# Fitting a minibinder to a peptidase M23 domain

How can a helix cover exposed hydrophobic side chains while also accommodating the charges around them? That is the problem posed by this site on a peptidase M23 domain-containing protein from Acetobacteraceae, where strands display aromatic and aliphatic residues beside arginines and acidic groups.

Target sequence: MPVAGRLTRDFGDAAAGGPARGLTYAAPPGARVVSPCGGRAVFSGPFRSYGLLLIVDCGNGYHFVLAGLERLDAEAGSRLLAGEPVGVLGGGDSGEGGRASLYVELRRNGQAVDPKGWFRARS

Starting minibinder, 63 residues: MSPREEMIAEFAGTVRGMNRAGVSDRKAGEALNIFLALAVDPGLVPPEEMREYAREVKRLAAQ

In silico complex, binder last:
Amino acid sequence: MPVAGRLTRDFGDAAAGGPARGLTYAAPPGARVVSPCGGRAVFSGPFRSYGLLLIVDCGNGYHFVLAGLERLDAEAGSRLLAGEPVGVLGGGDSGEGGRASLYVELRRNGQAVDPKGWFRARS
Amino acid sequence: MSPREEMIAEFAGTVRGMNRAGVSDRKAGEALNIFLALAVDPGLVPPEEMREYAREVKRLAAQ
Repeated sequence: MPVAGRLTRDFGDAAAGGPARGLTYAAPPGARVVSPCGGRAVFSGPFRSYGLLLIVDCGNGYHFVLAGLERLDAEAGSRLLAGEPVGVLGGGDSGEGGRASLYVELRRNGQAVDPKGWFRARS
Repeated sequence: MSPREEMIAEFAGTVRGMNRAGVSDRKAGEALNIFLALAVDPGLVPPEEMREYAREVKRLAAQ
């Protein structure tokens, strides 16, 4: 898992904007975020209202998206190992009751898929 | 410029940044499709329109 936290929204959960296309984790402020795969960071920076966003190209058509970080330690173009620290979540002033959240999305050939399959296959 | 055109220009700059960081055109294009899916509500935009966005961004980035 990319963060030590509690799953608060699962892939496909019903929501006002339709089924969730990723996972949302709640974690303590400052929680360390790690790359869920070995690969290459293809984007690292601010993105709209998502906060800081990291996209990792894991190969074989897979990309992980991590959003909601306070600090990114990986730069676009850098190679990453699975489990390598890539940043931290922020404080609780914009979080859920003093908790920070991380959004995790997995894409296979551009299509959102359930990231939990990746975690089980790679554990 | 329209909001659509502004978004396309923003993402063209992002693609150029990926290329400067050593990401190939093919790999940048794969990542771009993910950016577009995050930026545009997929329930409101058909997949063929998403492909048109991606083509426009790539065309502008190559200029």

All structures and binding outcomes here come from computation, not experiment. Each mutant in this ranked series is built on and compared with the current lead, initially the starting design. Edited residues always belong to the binder.

## Ala21 to Tyr, Ile34 to Gln

Ala21 touches target Ala76 and makes a backbone hydrogen bond to target Arg40, while Ile34 meets target His63 and Arg107. Would more polar groups suit them?

The mutant is a poorer predicted binder. It cannot be placed reliably, so contacts offer no explanation.

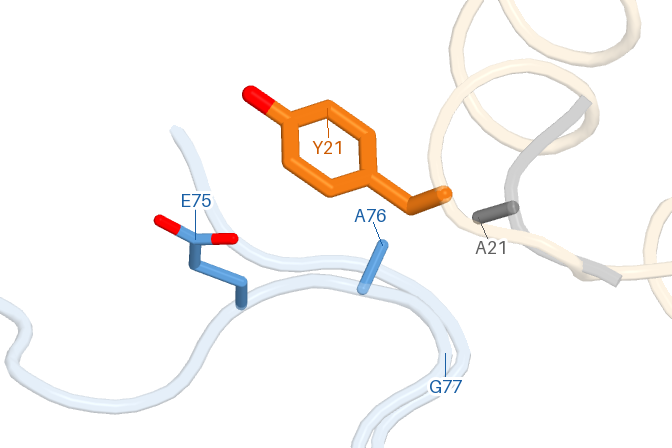
Ala21 to Tyr overlaid on the earlier pose near target Glu75, Ala76 and Gly77, with the old side chain gray, the new orange and target residues blue. Here and below, any dashes link polar atoms that lie close in one sampled model; a bond that most other predictions lack is treated as absent in the text.

## Ile34 to Ser, Leu38 to Ile

Ile34 lies against target His63 and Arg107; Leu38 contacts target Phe47 and Leu53, with a backbone hydrogen bond to target Tyr50. What happens when one shrinks and the other changes its branching?

Predicted binding weakens. The pose is uncertain, and neither edit can be singled out.

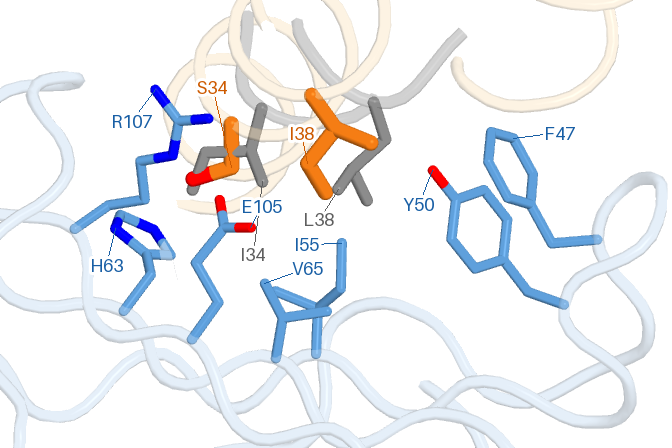
Ile34 to Ser and Leu38 to Ile overlaid on the earlier pose near target Phe47, Tyr50 and His63.

## Gly22 to Trp, Lys27 to Asn

Gly22 makes a backbone hydrogen bond to target Arg40, and Lys27 pairs with target Asp57. How do a bulkier loop and a neutral amide fare?

Together they are predicted to weaken binding. Asparagine cannot form a salt bridge, but without a dependable pose the cause stays open.

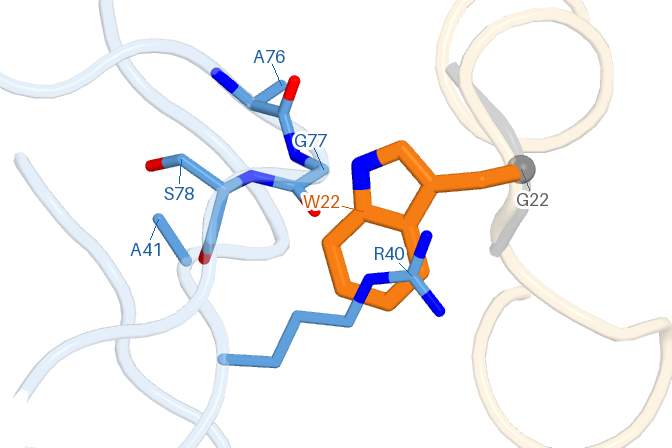
Gly22 to Trp overlaid on the earlier pose near target Arg40 and Ala76.

## Gly22 to Ala, Glu30 to Gln

Gly22 hydrogen-bonds to target Arg40, while Glu30 touches target His63 near the like-charged target Asp57. What follows from adding a methyl group and removing that charge?

This is a poorer predicted binder, with no trustworthy placement. Lost loop flexibility might outweigh any relief of repulsion.

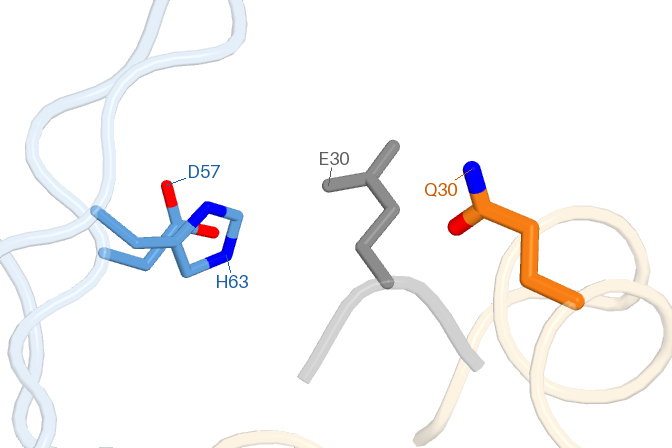
Glu30 to Gln overlaid on the earlier pose near target Asp57 and His63.

## Ala21 to Leu, Ile34 to Asn

Ala21 adjoins target Arg40 and Ala76, and Ile34 adjoins target His63 and Arg107. Can hydrophobic bulk move from position 34 to 21?

The exchange is predicted to weaken binding. Its contacts are too uncertain to say why.

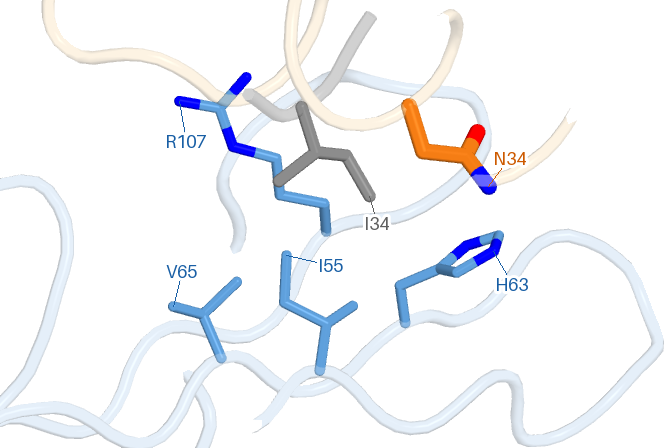
Ile34 to Asn near target Ile55, His63 and Arg107.

## Phe35 to Leu

Phe35 sits among target Phe43, Phe47, Leu53 and Ile55. How does a smaller side chain suit this hydrophobic cluster?

The mutant is a far better predicted binder and becomes the current lead. Leu35 keeps these neighbors except target Leu53, and binder Ile34 now reaches target Ile55. Removing the ring probably lets the helix settle more snugly.

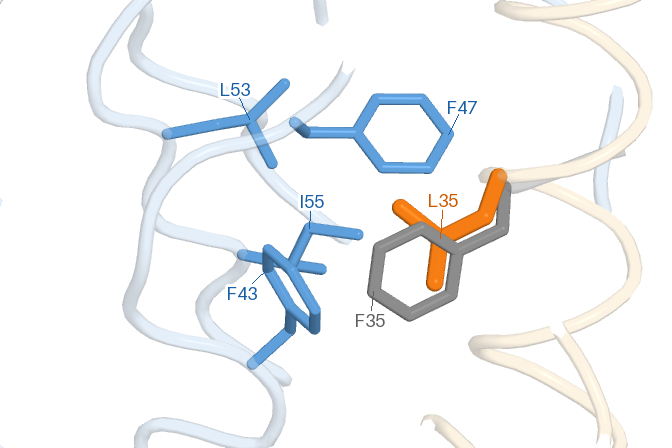
Phe35 to Leu among target Phe43, Phe47, Leu53 and Ile55.

## Ile34 to Glu

Ile34 now rests against target Ile55, His63 and Arg107. Would an acid complement the arginine?

Predicted binding weakens sharply, and no reliable pose emerges. Stripping water from a carboxylate here may cost more than charge pairing could repay.

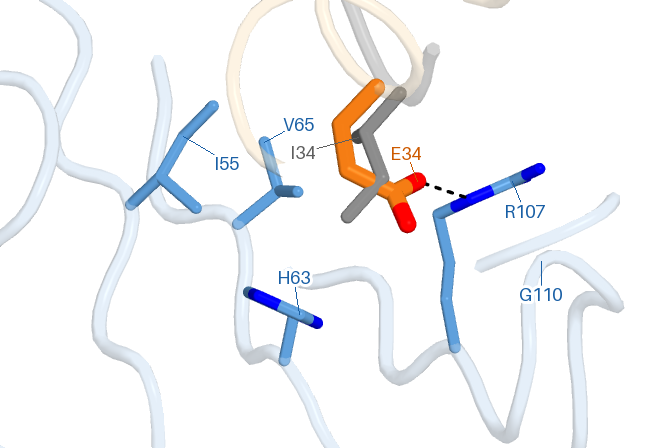
Ile34 to Glu near target Ile55, His63 and Arg107.

## Leu35 to Met

Leu35 contacts target Phe43, Phe47 and Ile55. Does a flexible, unbranched chain make a difference?

Predicted binding is essentially unchanged, so leucine stays. Met35 keeps the same partners; binder Leu38 gains target Leu53 while binder Ile34 loses target Ile55. Either medium-sized hydrophobic residue seems to fit.

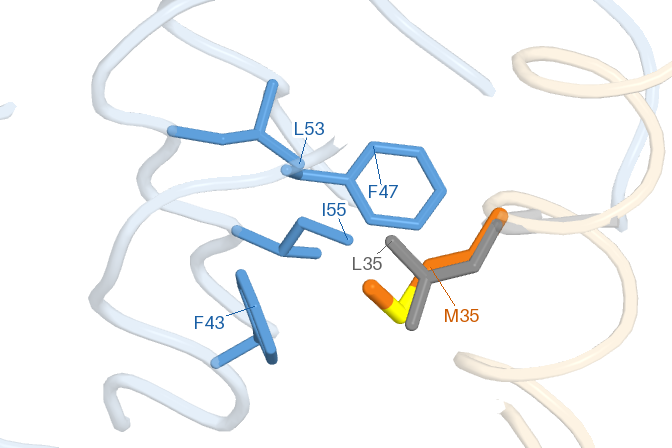
Leu35 to Met among target Phe43, Phe47 and Ile55.

## Met7 to Leu, Thr14 to Lys

On the first helix, Met7 only grazes target Arg48, and Thr14 touches target Phe43. What do leucine and a long, charged lysine bring?

The pair is predicted to strengthen binding, and both edits are kept. Leu7 remains peripheral, whereas Lys14 spans target Phe43 and Phe47 and hydrogen-bonds to the backbone of target Pro46. Binder Asp41 pairs with target Arg21, and binder Leu44 replaces Ala39 against target Arg48. Lysine's reach plausibly helps, though its effect is not isolated.

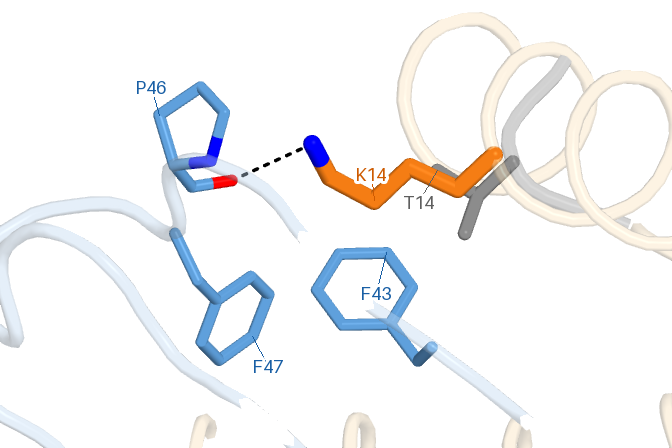
Thr14 to Lys beside target Phe43, Pro46 and Phe47.

## Ala21 to Ile, Ile34 to Val

Ala21 touches target Ala76, and Ile34 touches target Ile55, His63 and Arg107. What if one grows and the other shrinks, both staying nonpolar?

The result is a poorer predicted binder. Ile21 adds target Gly77, but Val34 loses target Ile55. Binder Met18 also loses its packing and Lys14 its hydrogen bond, suggesting that the first helix shifts.

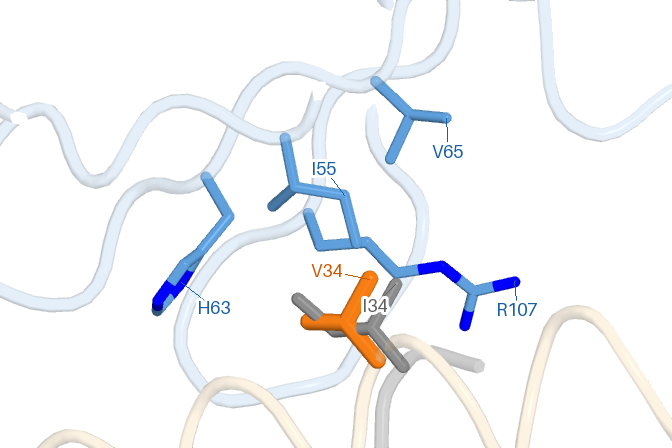
Ile34 to Val near target Ile55, His63 and Arg107.

## Ile34 to Trp

Ile34 occupies the space by target Ile55, His63 and Arg107. How would a broad indole ring do there?

It is predicted to weaken binding greatly. Trp34 keeps those partners and adds target Val65, but binder Asp41 loses its salt bridge to target Arg21. The bulk may disturb the helix's seating.

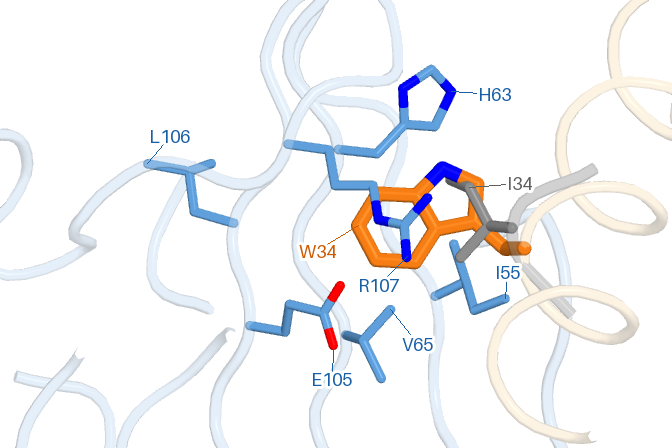
Ile34 to Trp near target Ile55, His63, Val65 and Arg107.

## Pro42 to Leu

In the current lead, Pro42 merely brushes target Tyr50. What does leucine do this late in the second helix?

Predicted binding strengthens, and the edit is carried forward. Leu42 lies against target Arg48 and Tyr50, and this packing apparently outweighs the lost backbone hydrogen bond between binder Leu38 and that tyrosine.

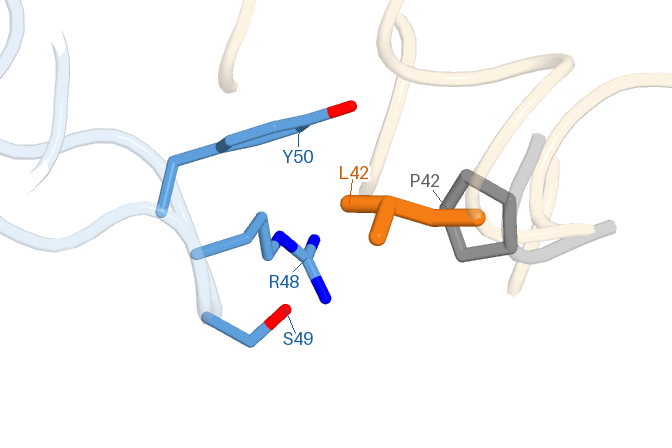
Pro42 to Leu beside target Arg48, Ser49 and Tyr50.

## Met18 to Thr, Leu35 to Val

Met18 covers target Val42 and Phe43, while Leu35 meets target Phe43, Phe47 and Ile55. Will shorter, beta-branched residues serve?

They give a much poorer predicted binder. Thr18 hydrogen-bonds to the backbone of target Val42 but loses target Phe43, and Val35 loses target Ile55. The pair probably underfills the hydrophobic center.

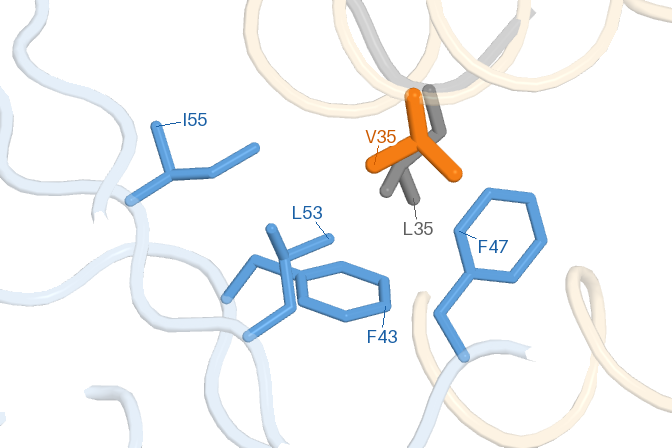
Leu35 to Val among target Phe43, Phe47 and Ile55.

## Leu44 to Glu

The loop residue Leu44 leans on target Arg48. How does an opposite charge compare?

Predicted binding holds about level, and leucine is retained. Glu44 forms a salt bridge with the arginine, perhaps worth about as much as the packing it replaces.

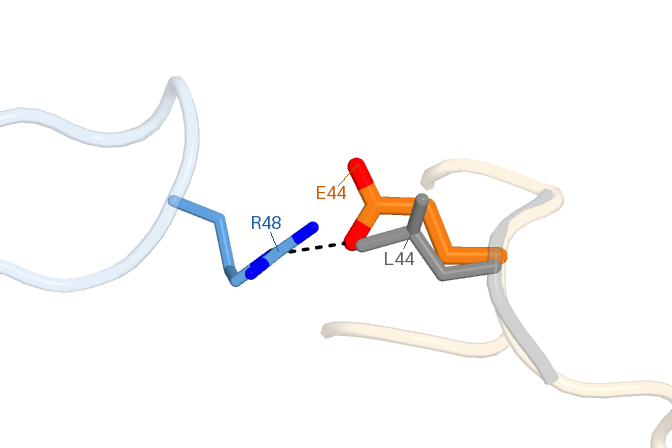
Leu44 to Glu beside target Arg48.

## Ile34 to Phe

Ile34 still contacts target Ile55, His63 and Arg107. Is a ring smaller than tryptophan's a match?

This mutant is a far poorer predicted binder. Phe34 additionally reaches target Gly110, while binder Glu30 loses target His63. Shape seems to matter more here than added contact.

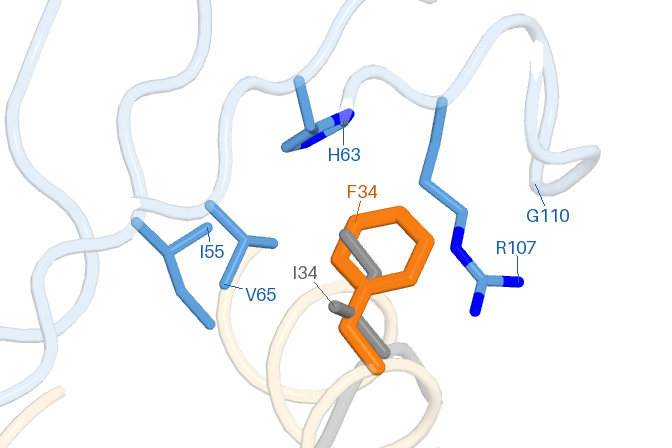
Ile34 to Phe near target Ile55, His63, Arg107 and Gly110.

## Met18 to Phe, Leu44 to Met

Met18 touches target Val42 and Phe43, and Leu44 touches target Arg48. Can other hydrophobic residues take their places?

Predicted binding falls steeply. Both positions keep their partners, but binder Lys14 loses its hydrogen bond to target Pro46. The rigid ring may nudge the first helix, although the contacts hardly explain so large a drop.

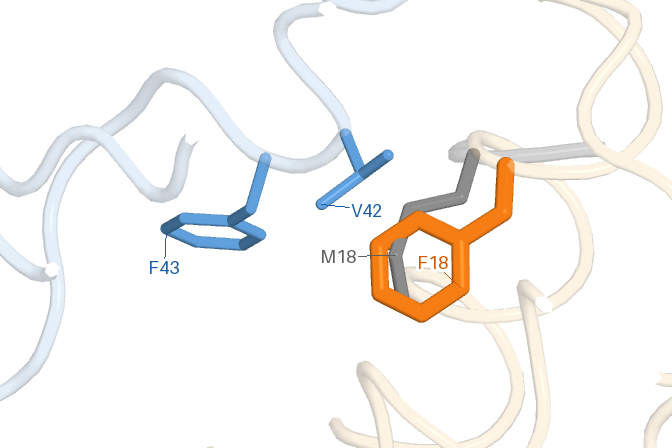
Met18 to Phe beside target Val42 and Phe43.

## Lys14 to Val, Ala21 to Leu

Lys14 engages target Phe43, Pro46 and Phe47, while Ala21 touches target Ala76. What comes of a more hydrophobic first helix?

These edits are predicted to weaken binding. Leu21 gains target Gly77 and a backbone hydrogen bond to target Arg40, but Val14 retains only target Phe43, and binder Met18 and Val23 lose their packing. Gains at the edge seemingly fail to cover central losses.

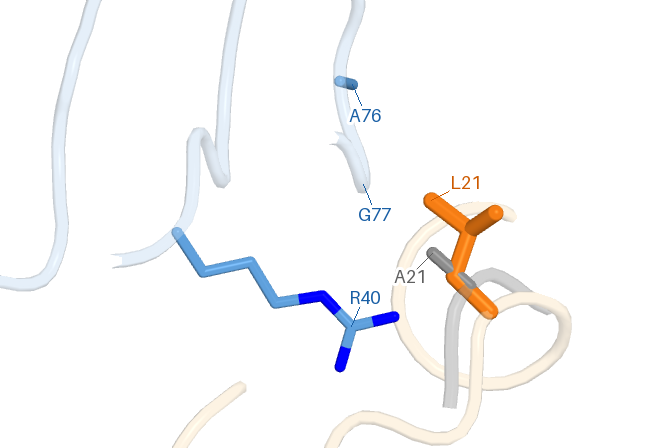
Ala21 to Leu near target Arg40, Ala76 and Gly77, with the old binder overlaid on the new pose.

## Glu10 to Phe

Glu10 forms a salt bridge with target Arg48. With target aromatics nearby, is a ring a fair trade?

The edit is predicted to weaken binding severely. Phe10 reaches target Phe47, but the salt bridge disappears and binder Lys14 loses target Pro46 and Phe47. The ring probably displaces the lysine.

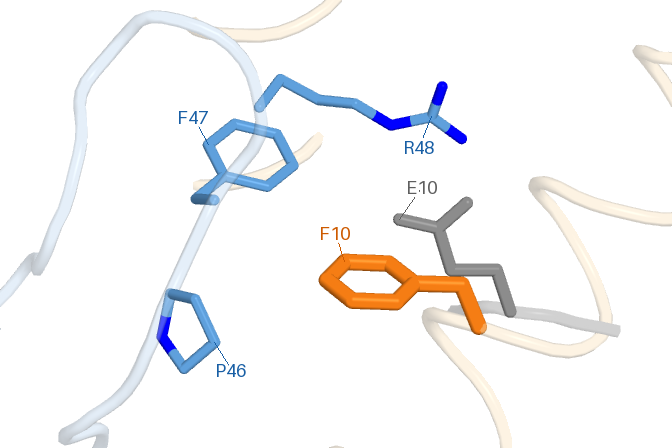
Glu10 to Phe beside target Pro46, Phe47 and Arg48.

## What this target wants from a binder

The overall best design, a far better predicted binder than the start, combines Met7 to Leu, Thr14 to Lys, Phe35 to Leu and Pro42 to Leu.

Its sequence: MSPREELIAEFAGKVRGMNRAGVSDRKAGEALNILLALAVDLGLVPPEEMREYAREVKRLAAQ

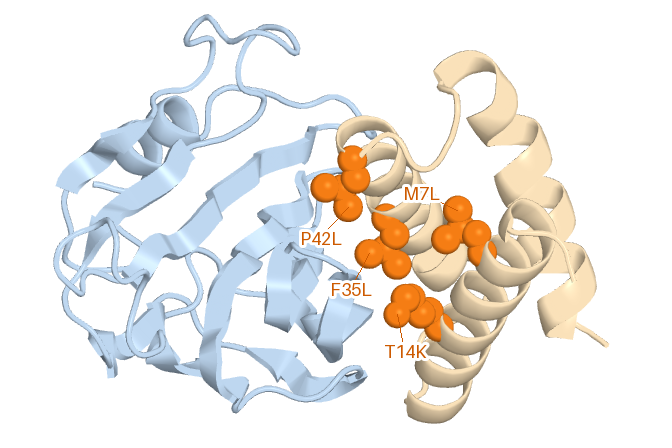
The final complex, with the target pale blue, the binder pale orange and side chains that differ from the start as orange spheres.

The predictions favor medium-sized hydrophobic side chains at the center: leucine or methionine at binder position 35, against target Phe43, Phe47 and Ile55, and isoleucine at 34, against target Ile55, His63 and Arg107. Binder Phe11, Met18 and Leu38 complete this surface.

Around it, they favor an acid at binder position 10 for target Arg48, leucine at 42 for target Arg48 and Tyr50, and probably lysine at 14 to reach the target backbone. Position 44 accepts leucine or glutamate.

They disfavor aromatic rings at binder positions 10, 34 and 35, and an acid at 34. Enlarging Ala21 or Gly22, replacing Met18 and shortening Ile34 or Leu35 also look unfavorable, though that evidence comes only from paired edits.